Engineer: One arginine stands out on this target, on a helix with a glutamate close by and small alanines around it. What is the protein, and what are we starting from?

Analyst: The target is the divalent-cation tolerance protein CutA from a Candidatus Sericytochromatia bacterium, and the stretch used may be one domain of it. The binder is a nanobody. The structures and the effects on binding are all computed, the latter from a model's own score of the interface; nothing here is measured.

Target sequence: MSDFGSELGTDYCVVYLTAASLEQAQLLADTLVQEQLAACVNRVGPVHSTYLWQGELCQDQEYLLIVKTRQMRLSALTARVQALHSYEVPEVIALPIVGGLDRYLKWIGSQTPDL

Starting nanobody: QVQLQESGGGSVQAGGSLRLSCVASGSGFSILINDWYRQAPGKQRELVAGITFSGRTIYGDFVKGRFTISRDNAKNTVYLQMDSLKPEDTAVYYCAALAAFDVDDVETYWGHGTQVTVSS

This is the structural model for those sequences.
Amino acid sequence: MSDFGSELGTDYCVVYLTAASLEQAQLLADTLVQEQLAACVNRVGPVHSTYLWQGELCQDQEYLLIVKTRQMRLSALTARVQALHSYEVPEVIALPIVGGLDRYLKWIGSQTPDL
Amino acid sequence: QVQLQESGGGSVQAGGSLRLSCVASGSGFSILINDWYRQAPGKQRELVAGITFSGRTIYGDFVKGRFTISRDNAKNTVYLQMDSLKPEDTAVYYCAALAAFDVDDVETYWGHGTQVTVSS
């Protein structure tokens, strides 16, 4: 009857978010880590985003942020990103970490202490 | 509800100093982070400084050591000391608080802003 810790595996998650510019991506990454809302942020880019908007096929160049944190930080992290982001409705989605290297997961926890 | 009230804005000459204050009121919440943002006409709002409840601070790159954020927990007040002011610092300055009513109920609350004008 073992699961991967909790109902969703572990207490940790990966959050994907995008930034409109390199400068915004750096600000978000540095701020989230310095404020201990995230343990680590990978910045990937430029990336090309394709989507439909008002019936038109759109293409944008953006920057992807891959954030590692605790699931219980999601509300604070989301609110912080909304405050910092140039978009009014920024992309912020979370995926549960179902397992991983135990020492690395514990490190995520150590970098995101209770506020 | 969290209510934030800024004070201390005004006009100064370049090279001068101002101290902004922001008082938080209300009940049933914990403030996780206090911030100062600014917005000049025609520009996007930008982070000036932030401070966590534990005292960790961050500053926007343009600050370059000229501003200092601090808190007085007894007065529930956050401050922004602004030294060596430049005309480029002219903006409306907003206090903000990232406040939690519950682990899943976290929002940013905004003050009404205070004008800072730096003349040449």

Engineer: How does the starting nanobody sit around that arginine?

Analyst: Residues are numbered sequentially along each chain. The arginine is the target's Arg80. In the model, binder Asp35 in CDR1 forms a salt bridge with it, though Asp35 also lies near the target's Glu35, which carries the same negative charge. Binder Tyr37 hydrogen-bonds to Arg80, and binder Ile33 lies against both Arg80 and Glu35. CDR2 covers the target around Thr31, Gln34 and Glu35, while CDR3 sets Leu98, Val103 and Val106 against Met72, Ser75, Ala76 and Ala79. This design is the first parent sequence.

Engineer: The first step is Asn34Asp, in CDR1. What does the added charge do?

Analyst: Predicted affinity decreases sharply, so the parent sequence stays. Asn34 makes no lasting contact with the target, and with Asp34 the model no longer settles on one way of docking. The side chains are nearly the same size, so the new negative charge is the main difference, but the contacts don't show why it should matter this much.

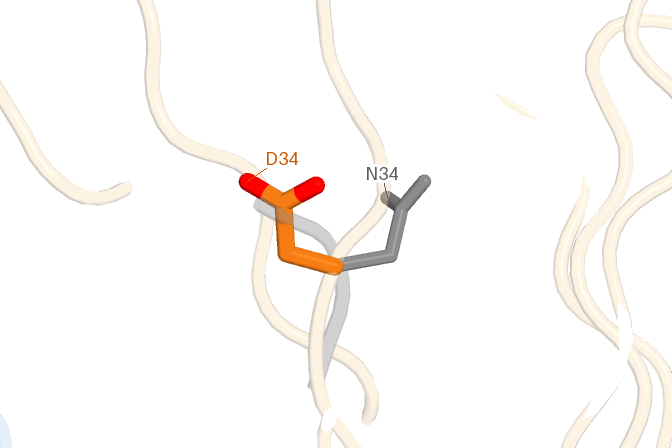
Close-up of Asn34Asp, the variant laid onto the earlier design's pose, with the old side chain gray and the new one orange; no target residue is close enough to be drawn in blue. These views use one predicted model apiece and draw its polar contacts as dashes; the discussion ignores those that don't recur across predictions.

Engineer: Next is Leu32Phe, also in CDR1.

Analyst: This too brings a large decrease in predicted affinity, and the parent sequence is unchanged. Leu32 rests against the target's Leu115, one greasy side chain on another. Phenylalanine is also greasy but larger and flat, so poor fit is a plausible cause. It remains an inference, because the variant has no dependable docked structure to read.

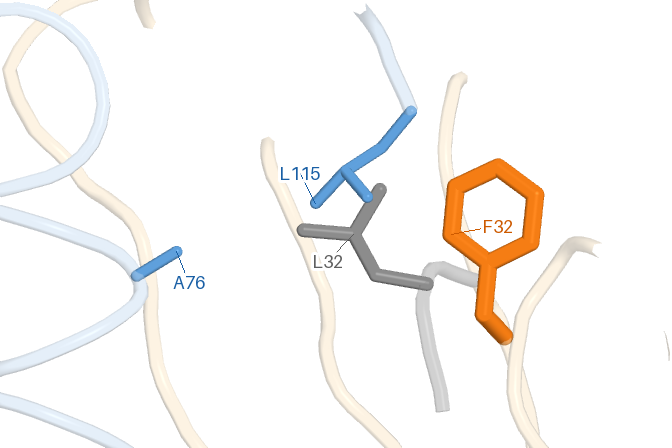
Close-up of Leu32Phe, the variant laid onto the earlier design's pose, with the target's Ala76 and Leu115.

Engineer: Now three substitutions together: Asp35Arg in CDR1, with Leu98Met and Thr108Val in CDR3.

Analyst: Predicted affinity decreases by a wide margin, and none of the three is kept. In the parent, Asp35 pairs with the target's Arg80, Leu98 sits on Ala79, and Thr108 touches Ala83. Arginine at 35 would set positive charge against positive charge, a likely source of trouble. Still, the three changes arrive together, so the loss can't be pinned on one.

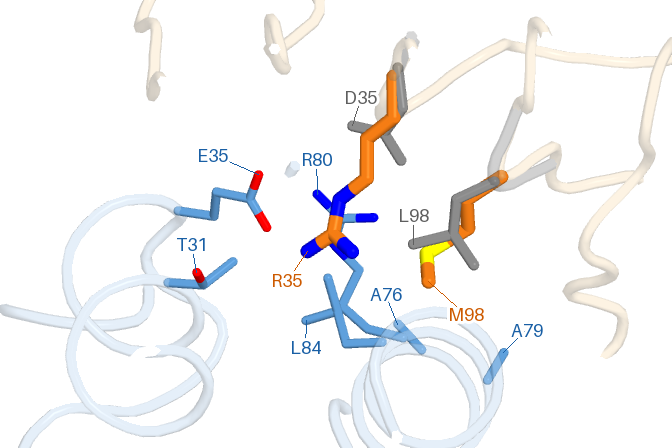
Close-up of Asp35Arg and Leu98Met, the variant laid onto the earlier design's pose, with the target's Glu35, Ala76, Ala79 and Arg80 among the residues drawn.

Engineer: What about Leu32Ile + Arg56His + Val103Met, one substitution in each CDR?

Analyst: A steep drop in predicted affinity, so the parent sequence carries on. Leu32 covers the target's Leu115, Val103 meets Met72, and the side chain of Arg56 hydrogen-bonds to the backbone of Gln34 while lying along Gln36. Histidine is shorter than arginine and may not reach as far, but no variant here separates its effect from the other two.

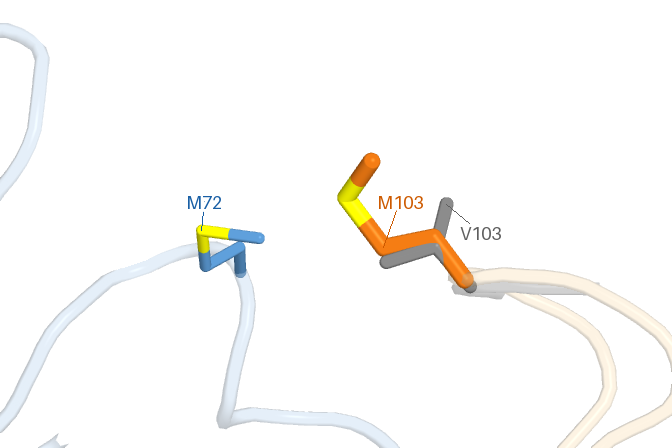
Close-up of Val103Met, with the target's Met72.

Engineer: Then Leu32Phe + Asp104Pro, pairing a CDR1 change with one in CDR3.

Analyst: Predicted affinity again decreases strongly, and the parent sequence holds. Leu32Phe does the same on its own, so it may account for much of this. Asp104 only grazes the target's Ser75, which leaves little contact to lose. Proline does stiffen a backbone, and that could disturb CDR3, but its share is unknown.

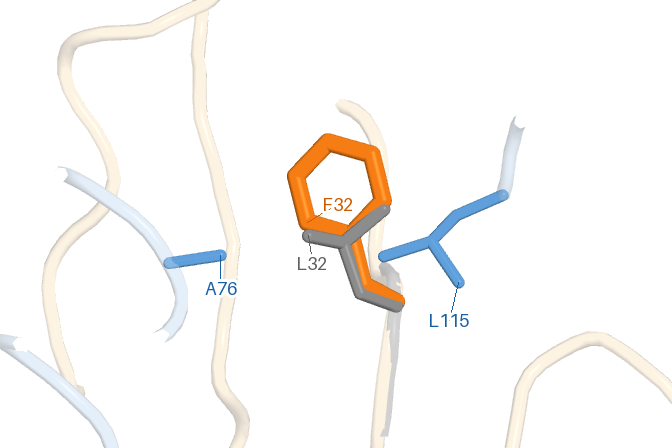
Close-up of Leu32Phe, the variant laid onto the earlier design's pose, with the target's Ala76 and Leu115.

Engineer: Asp35Asn comes alone. It keeps the size and removes the charge.

Analyst: The decrease in predicted affinity is large, and aspartate stays at 35. Asn35 is almost the same shape as Asp35 but neutral, so it can't form the salt bridge with the target's Arg80. Losing it also removes the clash of like charges with Glu35, yet that brings no visible benefit. The inference is that the attraction to Arg80 outweighs the repulsion.

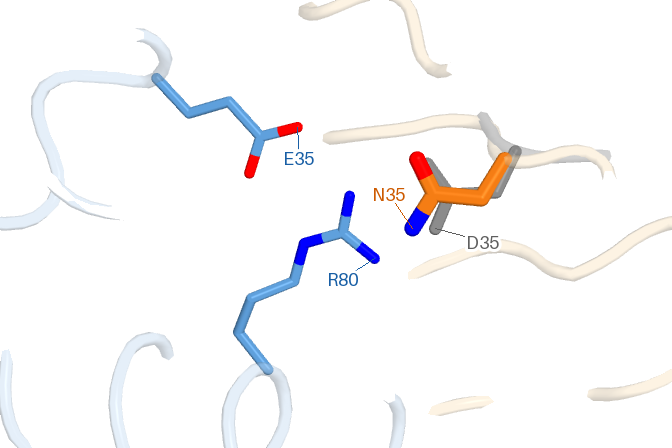
Close-up of Asp35Asn, the variant laid onto the earlier design's pose, with the target's Glu35 and Arg80.

Engineer: Another triple: Gly28Ser in CDR1, Ile58Lys in CDR2 and Val106Ala in CDR3.

Analyst: Much weaker binding is predicted, and all three are dropped. Gly28 has no lasting contact with the target. Ile58 lies across Thr31, Gln34 and Glu35, and Val106 fills space beside Ser75 and Ala76. Alanine would fill less of that space, and lysine would trade a greasy contact for a charged one. Either could hurt, but the step doesn't say which does.

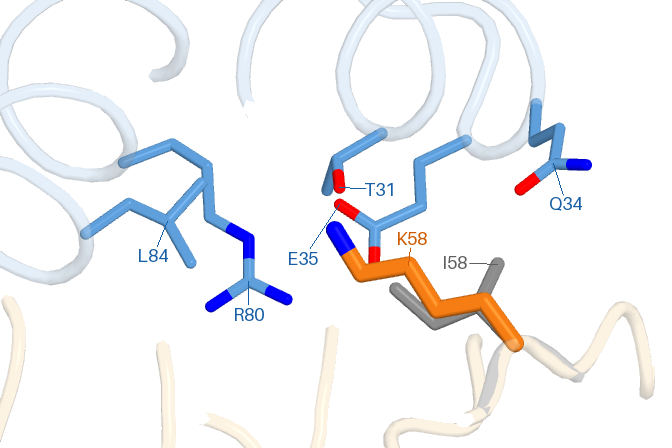
Close-up of Ile58Lys, the variant laid onto the earlier design's pose, with the target's Thr31, Gln34, Glu35, Arg80 and Leu84.

Engineer: Arg56Glu + Leu98Val + Glu107Gly is next, one change in CDR2 and two in CDR3.

Analyst: Predicted affinity falls far below the parent sequence, which therefore stays. Arg56Glu reverses the charge of a side chain that hydrogen-bonds to the backbone of the target's Gln34. Leu98Val shortens a side chain resting on Ala79, and Glu107 has only a marginal contact with that same alanine. The first two look the likelier causes, though they are not tested apart.

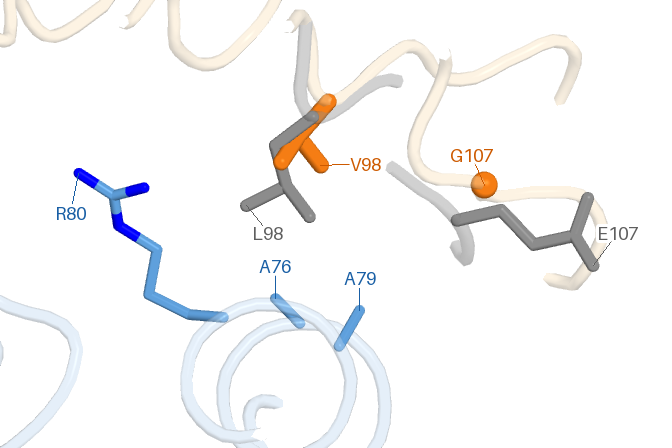
Close-up of Leu98Val and Glu107Gly, the variant laid onto the earlier design's pose, with the target's Ala76, Ala79 and Arg80.

Engineer: Leu98Asn + Val103Met keeps to CDR3.

Analyst: Another large decrease in predicted affinity; neither substitution is carried forward. Leu98 and Val103 make greasy contacts with the target's Ala79 and Met72. Asparagine is polar and gains little from lying on an alanine, which may be part of the reason. Val103Met stays greasy but is longer, and its own effect remains hidden.

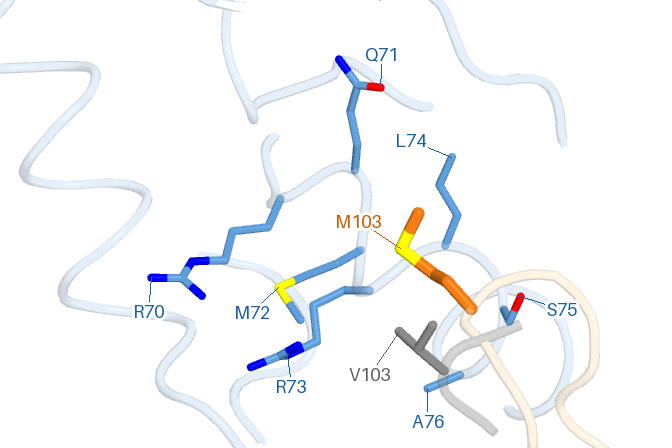
Close-up of Val103Met, the variant laid onto the earlier design's pose, with the target's Met72, Ser75 and Ala76 among the residues drawn.

Engineer: Back to CDR1 for Asp35Phe, alone.

Analyst: Predicted affinity decreases greatly, and Asp35 remains. Phenylalanine has no charge to offer the target's Arg80, and it brings a bulky ring to a spot where a small acid sat. Asparagine at this position also lacks the charge and does just as poorly in rank, so the missing salt bridge is a reason that fits both.

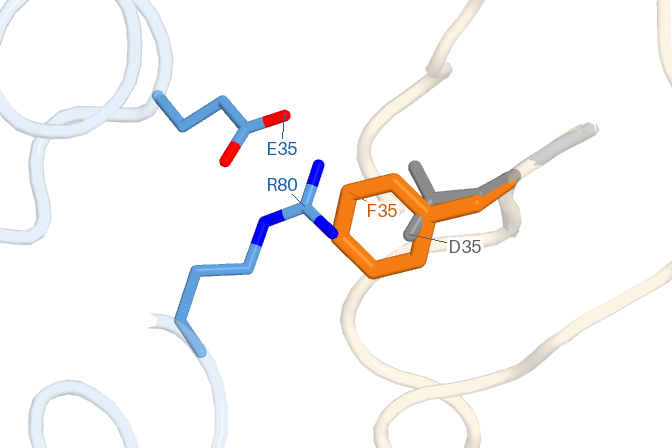
Close-up of Asp35Phe, the variant laid onto the earlier design's pose, with the target's Glu35 and Arg80.

Engineer: Ile33Val in CDR1 now joins Leu98Lys and Thr108Phe in CDR3.

Analyst: The prediction is a severe loss of affinity, and the parent sequence is kept. Ile33 touches the target's Glu35 and Arg80, Leu98 touches Ala79, and Thr108 touches Ala83. Leu98Lys puts a positive charge on a greasy contact not far from Arg80, which makes it a reasonable suspect. The trio doesn't isolate it.

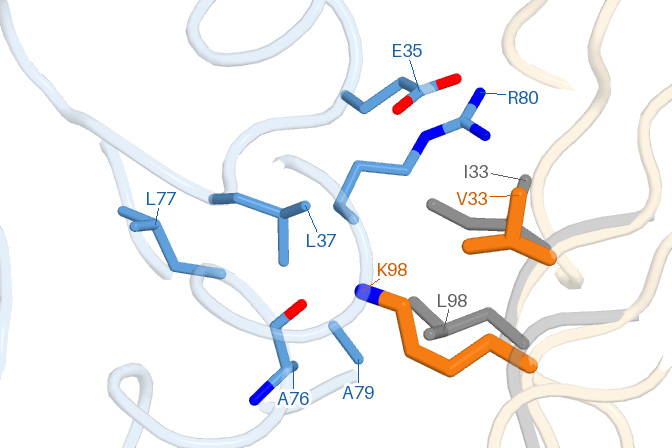
Close-up of Leu98Lys and Ile33Val, the variant laid onto the earlier design's pose, with the target's Glu35, Ala76, Ala79 and Arg80 among the residues drawn.

Engineer: Thr52Lys, in CDR2, is a single substitution.

Analyst: Predicted affinity drops heavily, so threonine stays. Thr52 sits against the target's Glu35. By charge alone, lysine ought to suit a glutamate, so the result runs against the simple expectation. Lysine is much longer than threonine and may not fit, but without a settled structure the contacts can't confirm that.

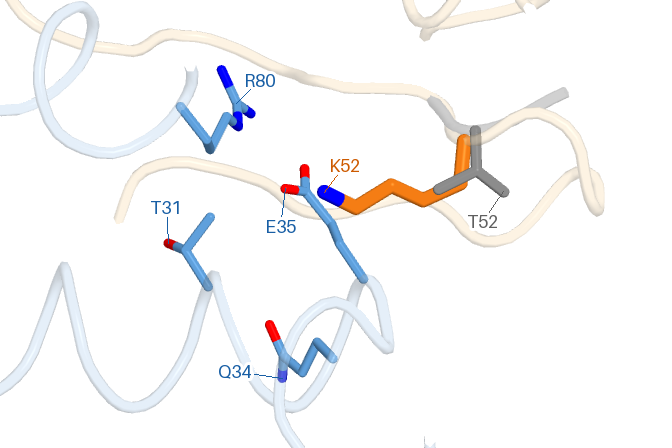
Close-up of Thr52Lys, the variant laid onto the earlier design's pose, with the target's Thr31, Gln34, Glu35 and Arg80.

Engineer: And Phe53Ser, its neighbor in CDR2?

Analyst: Predicted affinity increases, and Phe53Ser enters the parent sequence. Phe53 makes no lasting contact with the target, while Ser53 just brushes Leu115. So slight a touch hardly explains the gain. One inference is that a small polar side chain suits this spot better than a large greasy ring with nothing to rest on.

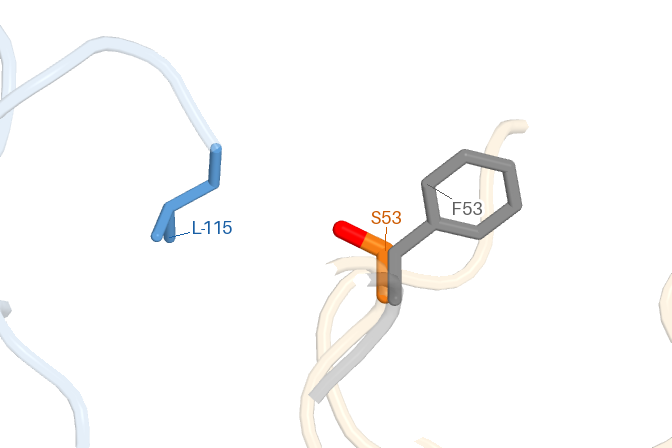
Close-up of Phe53Ser, with the target's Leu115.

Engineer: On that new parent, Ile33Gly in CDR1 is paired with Val103Ile in CDR3.

Analyst: Predicted affinity decreases a great deal, and both are left out. Ile33 lies on the target's Glu35 and Arg80, and glycine has no side chain to do so. Val103 rests on Met72, and its backbone hydrogen-bonds to Ser75. Losing the side chain at 33 is the simpler explanation, though Val103Ile may contribute.

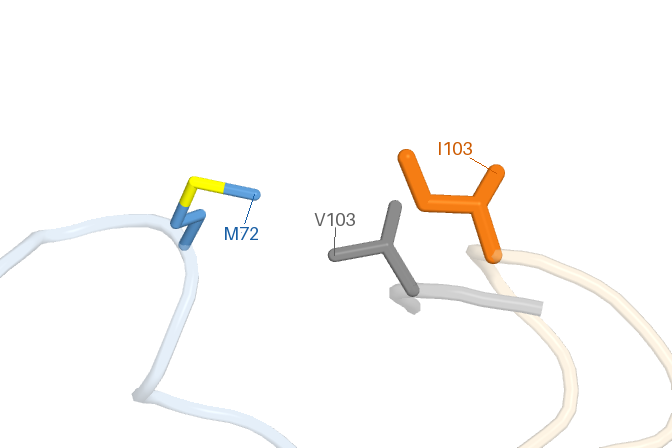
Close-up of Val103Ile, the variant laid onto the earlier design's pose, with the target's Met72.

Engineer: Leu32Ile + Thr108Tyr combines CDR1 and CDR3.

Analyst: An increase in predicted affinity, and both substitutions join the parent sequence. Ile32 keeps the contact with the target's Leu115. Thr108 touches only Ala83, whereas Tyr108 spreads over Ala79, Arg80 and Ala83 and hydrogen-bonds to Arg80. Elsewhere the backbone of Thr57 gains a hydrogen bond to Gln34, and Ile58 moves from Gln34 toward Asp30. Leu98 gives up Ala79, and Val106 gives up Ala76. Tyrosine's larger, partly polar ring is the likely source of the gain, but the two changes come together.

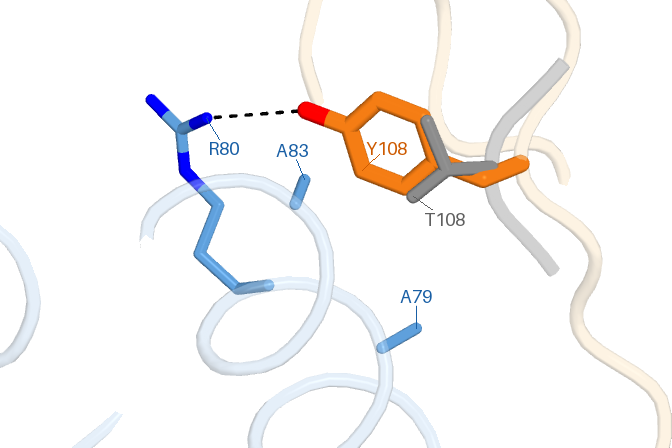
Close-up of Thr108Tyr, with the target's Ala79, Arg80 and Ala83.

Engineer: With Tyr108 in place, what does Leu98Tyr do in the same loop?

Analyst: It sends predicted affinity down sharply, and leucine stays at 98. In this parent, Leu98 lies on the target's Ala76. Tyrosine is much bulkier, so crowding against the small alanines is a fair inference, though the model gives no reliable placement in which to see it.

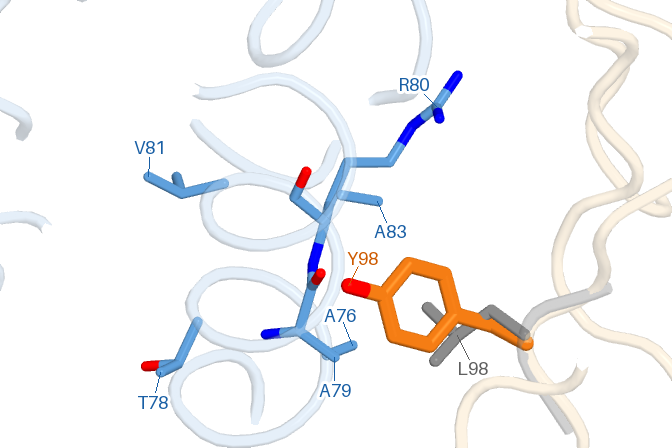
Close-up of Leu98Tyr, the variant laid onto the earlier design's pose, with the target's Ala76, Ala79, Arg80 and Ala83 among the residues drawn.

Engineer: Now Ile33Val + Asn34Asp in CDR1, with Ser54Asp in CDR2.

Analyst: Predicted affinity increases, and all three are carried forward. Val33 keeps the contacts with the target's Glu35 and Arg80. Asp34, like Asn34, has no lasting contact, and Asp54 just reaches Gln36 and Leu115 where Ser54 reached nothing. These small differences don't account for the gain, and no single substitution can claim it. Asn34Asp ranks very poorly alone in the starting design, so its effect seems to depend on its surroundings.

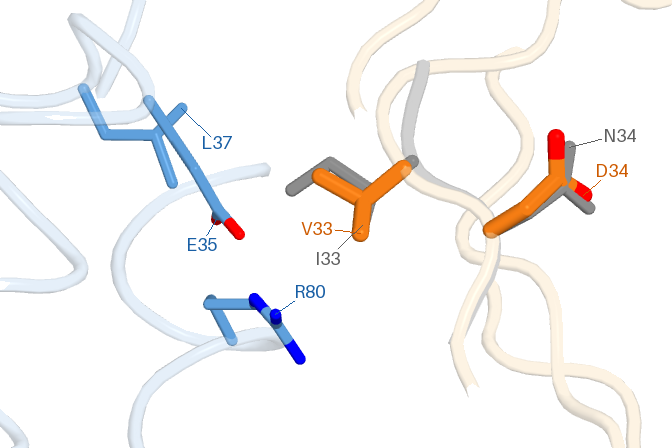
Close-up of Ile33Val and Asn34Asp, with the target's Glu35, Leu37 and Arg80.

Engineer: Val33Ile + Tyr108Thr puts two earlier residues back.

Analyst: Predicted affinity decreases, plainly but less drastically than in the steps where docking falls apart. The parent sequence keeps Val33 and Tyr108. Ile33 holds the same contacts as Val33. Thr108 touches only the target's Ala83, giving up Ala79, Arg80 and the hydrogen bond to Arg80. Leu98 also leaves Ala76, while Trp110 gains Ala83. The lost tyrosine contacts are the likelier reason, though the pair is not separated.

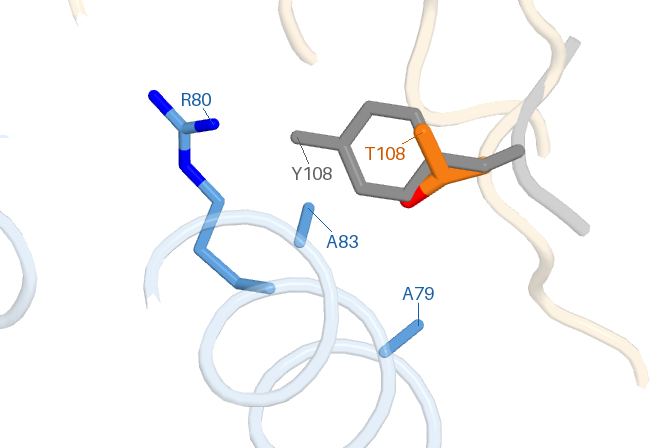
Close-up of Tyr108Thr, with the target's Ala79, Arg80 and Ala83.

Engineer: Which design stands as the best overall?

Analyst: The parent sequence from before that step. It carries Leu32Ile, Ile33Val, Asn34Asp, Phe53Ser, Ser54Asp and Thr108Tyr, and its predicted affinity is far higher than the starting design's. The model is only moderately sure of the interface.

Best design: QVQLQESGGGSVQAGGSLRLSCVASGSGFSIIVDDWYRQAPGKQRELVAGITSDGRTIYGDFVKGRFTISRDNAKNTVYLQMDSLKPEDTAVYYCAALAAFDVDDVEYYWGHGTQVTVSS

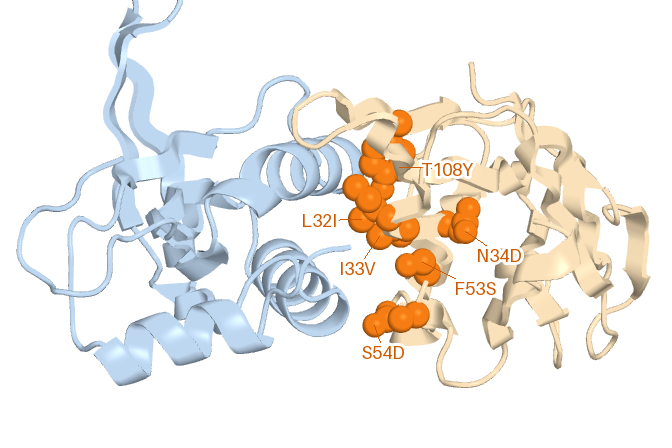
The whole final complex, with the target pale blue, the binder pale orange, and the side chains that differ from the start shown as orange spheres.

Engineer: So what does this target want from a binder?

Analyst: Above all, the predictions favor an answer to Arg80. At binder position 35 that means a small acid: both neutral replacements tried alone fare very badly, and arginine fails in company. At 108, a tyrosine that can both cover the alanines and hydrogen-bond to Arg80 looks best. Valine and phenylalanine there appear only in failed combinations, so they aren't ruled out. Tyr37 adds another hydrogen bond to Arg80, untested by substitution.

At 33, a compact branched greasy side chain suits the space by Glu35 and Arg80. Valine and isoleucine make the same contacts, and glycine appears only in a failed pair. Position 98 favors leucine over the Ala76 and Ala79 surface. Tyrosine fails there alone, while methionine, valine, asparagine and lysine fail alongside other changes. Val103 and Val106 offer modest greasy contacts to Met72, Ser75 and Ala76, and keeping them is the cautious choice.

In CDR2, the predictions favor threonine over lysine at 52, despite the nearby Glu35. Arg56 and Ile58 are best kept, since their replacements occur only in losing groups. Serine is preferred to phenylalanine at 53. At 32, phenylalanine is best avoided, while isoleucine is acceptable in the final setting.

In short, avoid removing the acid that faces Arg80, and avoid bulk or charge over the small alanines. Retest substitutions when the surroundings change, as position 34 shows. Whether any of these designs really binds is still unknown.